The starting design is a nanobody against an SDR family NAD(P)-dependent oxidoreductase from Bacteroidota, possibly a single domain of that enzyme. Every structure and binding effect described here is computed, not measured.

Target: MSKLKNKVAVITGGNSGIGFGIAEAFKNEGASGTITGRNEVTLNNAVAALKSDFIGIAGDVTKSDDLENIFKKTSDKFGKIDVLVVNAGGVVDGLPMADIENITEEGYDRYMDLNLKSSYFTVKKALPYLNDGASIILIGSSAAHRAAPGMAIYSAAKAAIISLAKGLSLDLLPRKIRVNTLSPDL

Starting nanobody: QVQLQESGGGLVQPGGSLRLSCAASGSISSPAIYGWYRQTPGNQRELVATILGPSFKDYADSLKGRFTISRENAENTVYLQMNSLKPEDTAIYYCKYDNPFLPGVDEEYWGQGTQVTVSS

Backbone model:
Amino acid sequence: MSKLKNKVAVITGGNSGIGFGIAEAFKNEGASGTITGRNEVTLNNAVAALKSDFIGIAGDVTKSDDLENIFKKTSDKFGKIDVLVVNAGGVVDGLPMADIENITEEGYDRYMDLNLKSSYFTVKKALPYLNDGASIILIGSSAAHRAAPGMAIYSAAKAAIISLAKGLSLDLLPRKIRVNTLSPDL
Amino acid sequence: QVQLQESGGGLVQPGGSLRLSCAASGSISSPAIYGWYRQTPGNQRELVATILGPSFKDYADSLKGRFTISRENAENTVYLQMNSLKPEDTAIYYCKYDNPFLPGVDEEYWGQGTQVTVSS
């Protein structure tokens, strides 16, 4: 019947794409929790579609205070978290991917911040709010395994997510928290 | 344990259509992600399509518009409708079941594959 009944979930970047698809699937299995996103319009639309079982908290996953706020408010409303989906990432707003001749150091930093660093610190900031036995899913990309012009830094970050999941799974084994990757073809 | 059985492969002429089926049995859990992958000799398996929950479907960019993934919940069966087939679509097609979402459960299963051959 409802496999996630009474379970609490957080999905970063849950306002569109696979993040919303996961949130919708979780709601249909009886979960409650939080979706996040930076775009308040798409976030509000996604929350309306998920009805009262989910709330939306606007936030930028590259900002530590926003991450703390997301997890604190989720815990205050629903209790500790059973499933964390780390999905926020992708193209940096206003900064298209660039090849090695055209990438700036700022561009490099912003892509790494969004697509790798934010995943690590999303997990770290969530730890006080996770139940033992929780599941963490890091959303990867087929770009981790395939090369394309202009995508080297993004692909490197997504390949690092695969390795990160393995290392975090070892770190969190004493709490019986599992860390896995899921790589949709984006 | 989950078992996946693919069917519907075969020989087809360019421009033709096939519908692949993936029947899942055993200890099926929801929510779960189903995917179709394909493999040509000497290459890694590549994602063809993914389906999750009521509304999420995604496709490899080069296949969008020609291939459609769908699901029959009552029978735990996932389909891949392949239209306008090209010789480049010749491959072994695999079904994947993946459920990383349930606390304390980590499940990934593959079918044995079904051959699709597109030749004039």
């Amino acid at each position: 019947m409802s496999k996630l009944k009474n379970k609490v979930a957080v999905i970063t970047g849950g306002n569109s794409g696979i993040g919303f698809g996961i949130a919708e699937a979780f709601k249909n299995e009886g979960a409650s929790g939080t979706i996040t996103g930076r775009n308040e319009v798409t976030l509000n639309n996604a929350v309306a579609a998920l009805k009262s079982d989910f709330i939306g908290i606007a936030g930028d996953v590259t900002k530590s205070d926003d991450l703390e706020n997301i997890f604190k408010k989720t815990s205050d409303k629903f209790g500790k978290i059973d499933v964390l989906v780390v999905n926020a990432g992708g193209v940096v707003d206003g900064l298209p991917m660039a090849d090695i001749e055209n990438i700036t150091e700022e561009g490099y930093d912003r892509y790494m911040d969004l697509n790798l660093k934010s995943s690590y610190f999303t997990v770290k900031k969530a730890l006080p709010y996770l139940n033992d036995g929780a599941s963490i899913i890091l959303i990867g990309s087929s770009a981790a395994h395939r090369a394309a012009p202009g995508m080297a830094i993004y692909s490197a970050a997504k390949a690092a997510i695969i390795s990160l999941a393995k290392g975090l799974s070892l770190d969190l084994l004493p709490r019986k928290i599992r860390v896995n990757t899921l790589s949709p073809d984006l | 344990q989950v078992q996946l059985q693919e069917s519907g492969g075969g020989l087809v002429q360019p421009g033709g259509s096939l519908r692949l089926s993936c029947a899942a049995s055993g200890s099926i859990s929801s929510p779960a992600i189903y995917g179709w992958y394909r493999q040509t000799p000497g290459n890694q398996r590549e994602l063809v399509a993914t389906i999750l929950g009521p509304s999420f479907k995604d496709y490899a960019d080069s296949l969008k518009g020609r291939f459609t993934i769908s699901r029959e919940n009552a029978e735990n069966t996932v389909y891949l409708q392949m239209n306008s087939l090209k010789p480049e679509d010749t491959a072994i097609y695999y079904c994947k079941y993946d459920n990383p979402f349930l606390p304390g459960v980590d499940e990934e299963y593959w079918g044995q594959g079904t051959q699709v051959t597109v030749s004039s």

Residues are numbered sequentially along each chain, with no antibody scheme, and all mutations are in the nanobody. CDR3 lays F101 against target I22, F26 and I137, while its backbone hydrogen-bonds to target S135 and R178. CDR1 sits by target L4, F26 and E29, and CDR2 follows the target from G17 to N28.

## Round 1

L102V and G104P alter CDR3, where L102 rests on target L4 and the G104 backbone hydrogen-bonds to target R178. The variant is predicted to bind more weakly, so the starting design remains the running best. No reliable binding geometry emerges. Valine's shorter reach or proline's constrained backbone could be responsible.

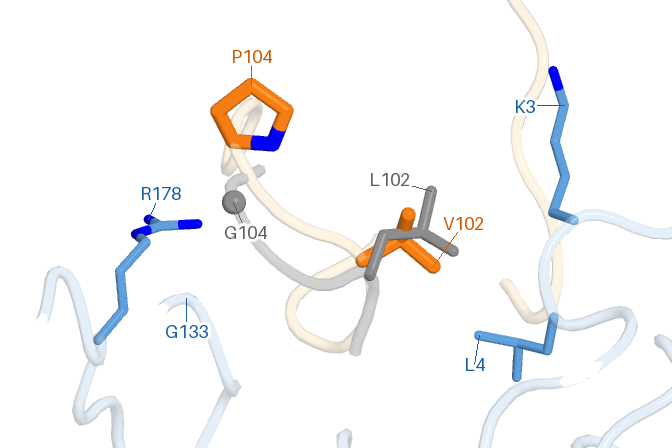
L102V and G104P near target K3, L4, G133 and R178, with old side chains gray, new ones orange and target residues blue. Here and below, any dashes link polar atoms that lie close in one sampled model; the discussion ignores those that don't recur across predictions.

## Round 2

G104D alone replaces the glycine bonded to target R178. Predicted binding is tighter, and this becomes the running best. The nanobody shifts, and D104 forms a backbone-to-backbone hydrogen bond with target G133. In CDR1, S27 and S29 gain contact with target K3 and S30 with target E29, although P31 and L52 lose some packing. The benefit probably comes from this reseating, since the aspartate side chain has no clear partner.

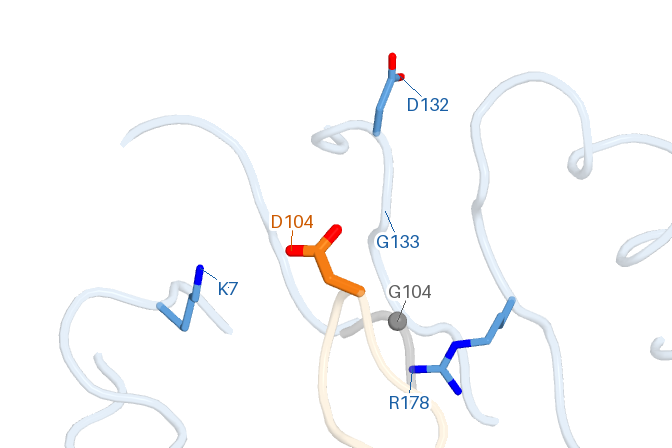
G104D with target K7, D132, G133 and R178.

## Round 3

S30N, F56M, Y59K and D104R come together. S30 and D104 make backbone hydrogen bonds with target E29 and G133, F56 lies against target I18 and L186, and Y59 grazes target R146. The combination is predicted to bind far more weakly and is dropped. Its placement is uncertain. The added positive charges may suit this basic surface poorly, but no mutation can be singled out.

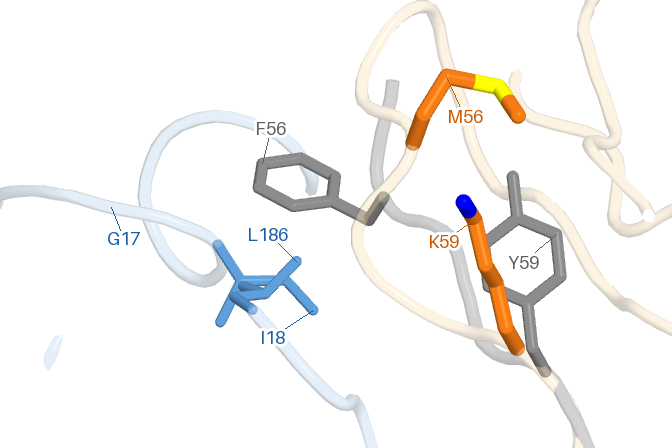
F56M and Y59K laid onto the earlier pose, with target G17, I18 and L186.

## Round 4

P103S removes a CDR3 proline that sits against target K7 and D82. Weaker binding is predicted, and the proline stays. Serine only brushes target R178 and N180, and the nanobody moves. Framework Y37 reaches target L186, but the CDR1 contacts gained in round 2 disappear. The proline ring probably both provides packing and holds the loop in shape.

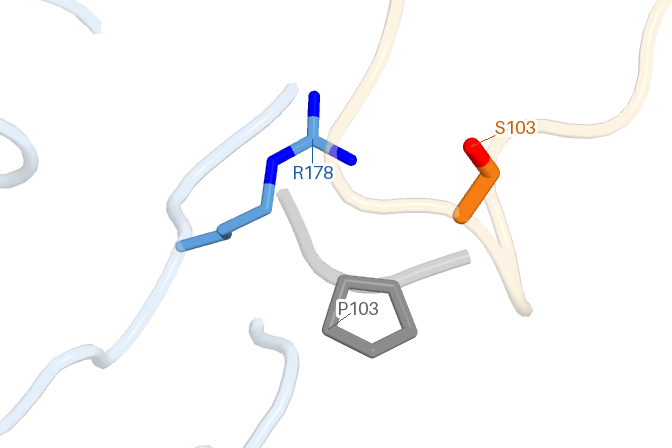
P103S near target R178, with the old binder laid onto the new pose.

## Round 5

K57T changes a CDR2 residue that skims target D185, and D106R reverses a CDR3 charge that forms a salt bridge with target R178. The pair is predicted to bind more tightly and is carried forward. T57 bonds backbone to backbone with target D185, and R106 hydrogen-bonds to target N180. F101 gains a backbone bond to target S135 and L52 regains target I22, while V105 loses a backbone bond to target R178. The new contacts apparently outweigh the lost salt bridge.

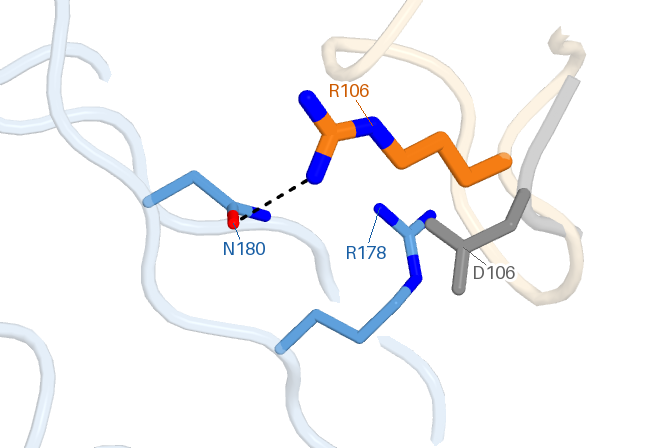
D106R with target R178 and N180.

## Round 6

D58G and F101L shrink both side chains. D58 hydrogen-bonds to target H145 and pairs with target R146, while F101 nestles among target I22, F26, V85, I137 and L182. The result is predicted to bind much more weakly and is set aside. No dependable complex is modelled. Leucine may underfill the hydrophobic pocket, and glycine gives up the polar contacts, so either could account for the loss.

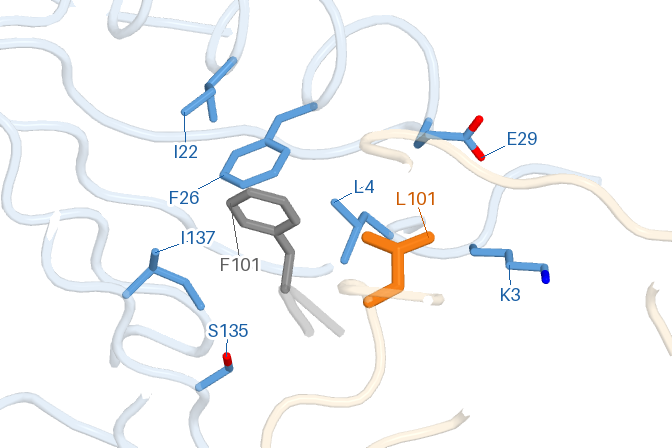
F101L laid onto the earlier pose, with target residues including I22, F26, S135 and I137.

## Round 7

This round combines I33F, F56L, P103D and E107Y. I33 touches target L182, F56 target I18, and P103 target K7 and D82, while E107 forms a salt bridge with target K3. Predicted binding is far weaker, leaving the running best unchanged. The variant cannot be placed with confidence. Losing the proline and putting an acid beside target D82 is one plausible cause among several.

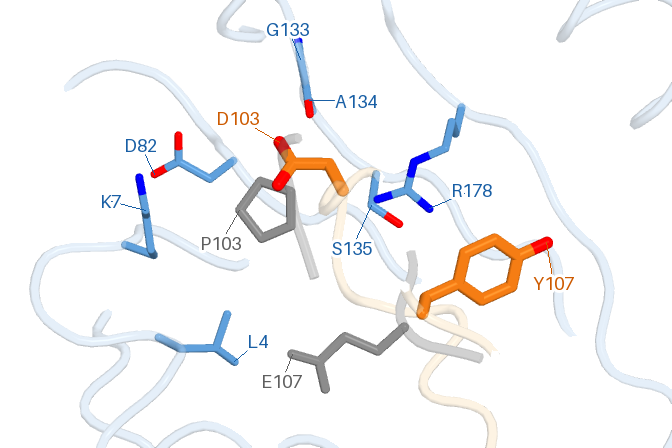
P103D and E107Y laid onto the earlier pose, with target residues including L4, K7, D82 and R178.

## Round 8

I28V, G53L, P54E and E108I span the CDRs at positions with no consistent target contact. This variant is predicted to bind more tightly and becomes the running best. L53 now lies against target G21, V28 lightly touches target M1, and E54 and I108 still lack steady partners. Leucine covering the helix surface left open by a glycine is a likely explanation, though its effect is not isolated.

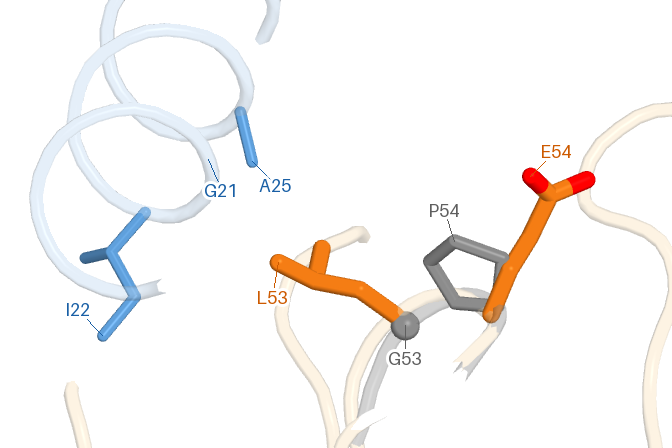
G53L and P54E with target G21, I22 and A25.

## Round 9

L53G, T57K, D104G and R106D restore starting residues. L53 covers target G21, T57 and D104 bond to the backbone of target D185 and G133, and R106 contacts target R178 and N180. Together the reversions are predicted to bind far more weakly, and none is kept. Both backbone bonds survive and D106 recovers its salt bridge, but G53 makes no steady contact. D58 also loses its bond to target H145, and F101 its bond to target S135. The retained contacts seem unable to offset these losses.

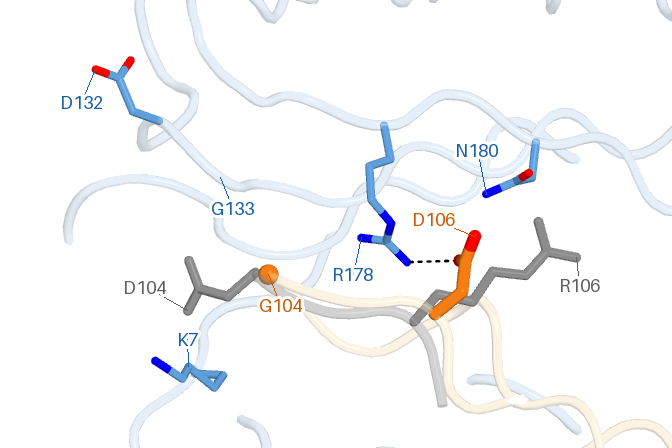
D104G and R106D with target K7, D132, G133, R178 and N180.

## Round 10

I33N makes the residue against target L182 polar, and T57K again replaces the threonine bonded to target D185. Predicted binding is about the same, so the running best stands. Both contacts persist, and F56 gains target P184. The bond at position 57 uses backbone atoms, which probably explains the tolerance and points indirectly to R106 as the source of the round 5 gain.

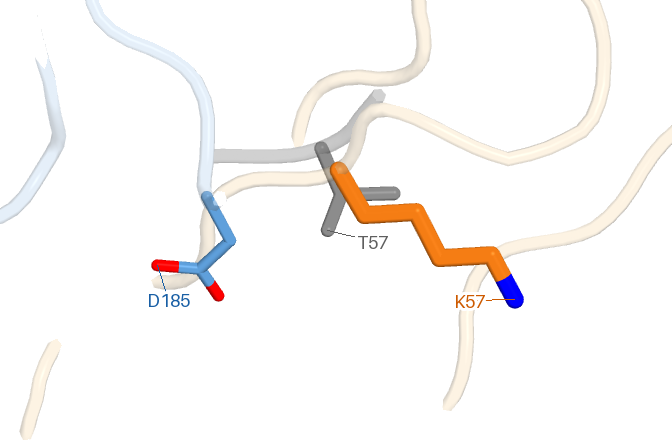
T57K with target D185.

## Round 11

E107M removes the salt bridge to target K3. The variant is predicted to bind about as tightly and is not adopted. Methionine scarcely reaches that lysine, and S27 and L102 also lose contact with it. These interactions near the target's N-terminus appear to contribute little.

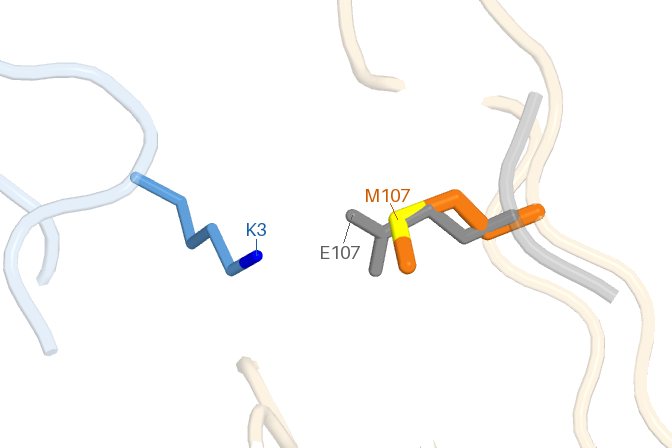
E107M with target K3.

## Round 12

S30K lengthens a CDR1 residue whose backbone hydrogen-bonds to target E29. Little change in binding is predicted, and serine is retained. K30 keeps the bond but forms no salt bridge with the glutamate, while S29 loses target K3. The backbone seems to matter more here than the side chain.

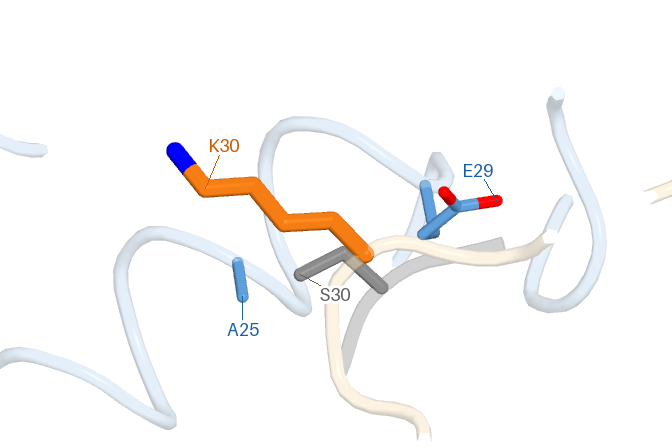
S30K with target A25 and E29.

## Round 13

F56Y and D58E modify CDR2, where F56 rests on target I18 and D58 engages target H145 and R146, close to the like-charged target D185. Predicted binding is essentially unchanged, and neither is carried forward. Y56 hydrogen-bonds to the backbone of target I18 and touches target I18 and L186, whereas E58 only grazes target H145 and S183. A gain may offset a loss, or both changes may be minor.

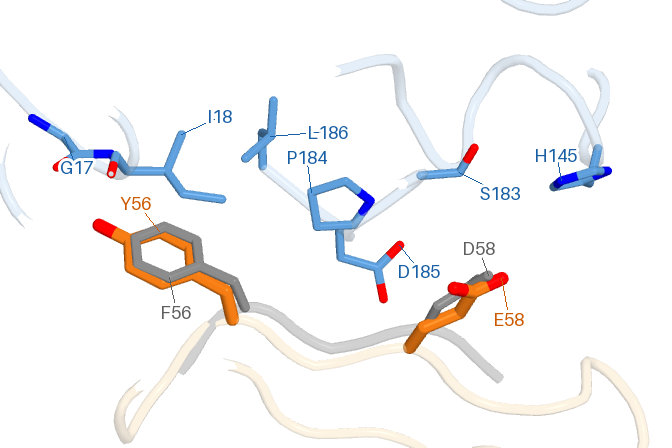
F56Y and D58E with target residues including I18, H145, S183, D185 and L186.

## Round 14

S27D, L53A, P103G and R106H replace residues that contact, respectively, target K3, G21, K7 with D82, and R178 with N180. This design is predicted to bind much more weakly and is discarded. With no trustworthy pose, the cause is uncertain. Reduced packing at 53, a looser loop at 103 and shorter reach at 106 could all contribute.

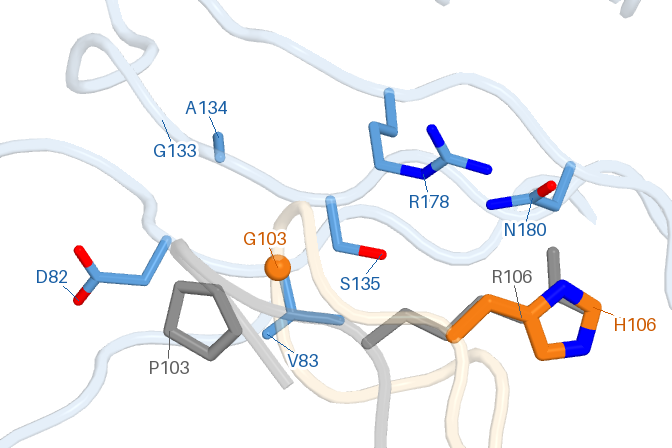
P103G and R106H laid onto the earlier pose, with target residues including D82, V83, R178 and N180.

## Round 15

S27D, S29R, F101Y and R106Y alter the serines at target K3, the phenylalanine in the hydrophobic pocket and the arginine bonded to target N180. Far weaker binding is predicted, and the running best holds. The modelled arrangement is unreliable. A tyrosine hydroxyl may fit poorly in the nonpolar pocket, although the other mutations could equally be responsible.

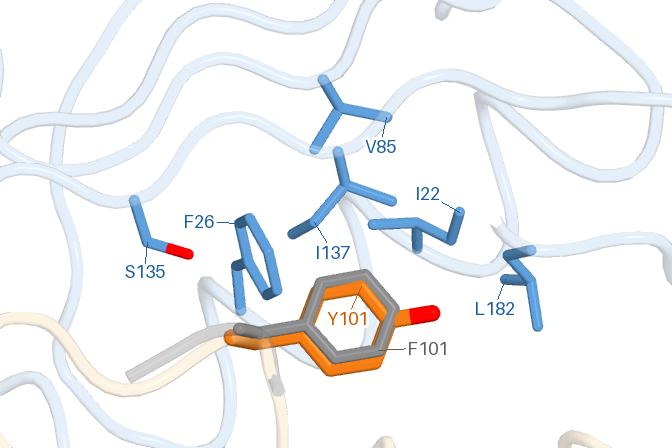
F101Y laid onto the earlier pose, with target I22, F26, V85, S135, I137 and L182.

## Final design

The overall best is the round 8 design, carrying I28V, G53L, P54E, K57T, G104D, D106R and E108I. It is predicted to bind far more tightly than the start, with a confidently modelled interface.

Final nanobody: QVQLQESGGGLVQPGGSLRLSCAASGSVSSPAIYGWYRQTPGNQRELVATILLESFTDYADSLKGRFTISRENAENTVYLQMNSLKPEDTAIYYCKYDNPFLPDVREIYWGQGTQVTVSS

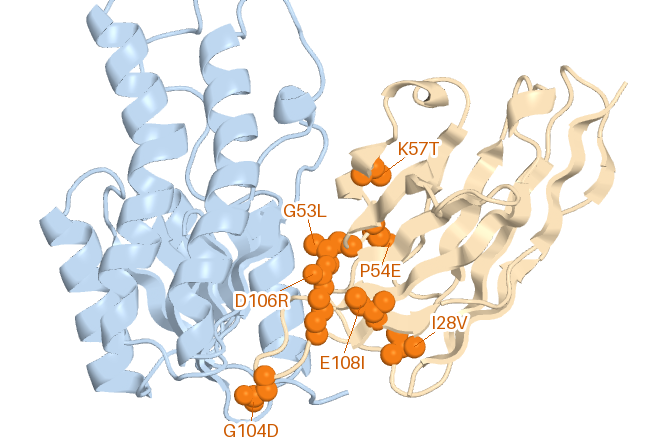
The final complex, with the target pale blue, the binder pale orange and side chains that differ from the start as orange spheres.

The predictions favor a binder that fills the pocket of target I22, F26, V85, I137 and L182 with F101 and offers CDR3 backbone bonds to target G133, S135 and R178. Proline at 103 and aspartate at 104 have the most direct support. Combined mutations also favor a long hydrogen-bonding arginine at 106 and a hydrophobic leucine at 53 over target G21.

CDR2 appears well served by an aromatic residue at 56 against target I18 and an acid at 58 near target H145 and R146. Binder positions 30, 33, 57 and 107 tolerate some variation, and salt bridges alone are a poor guide. The predictions argue against replacing P103 and, less directly, against altering F101 or removing L53 and R106 together.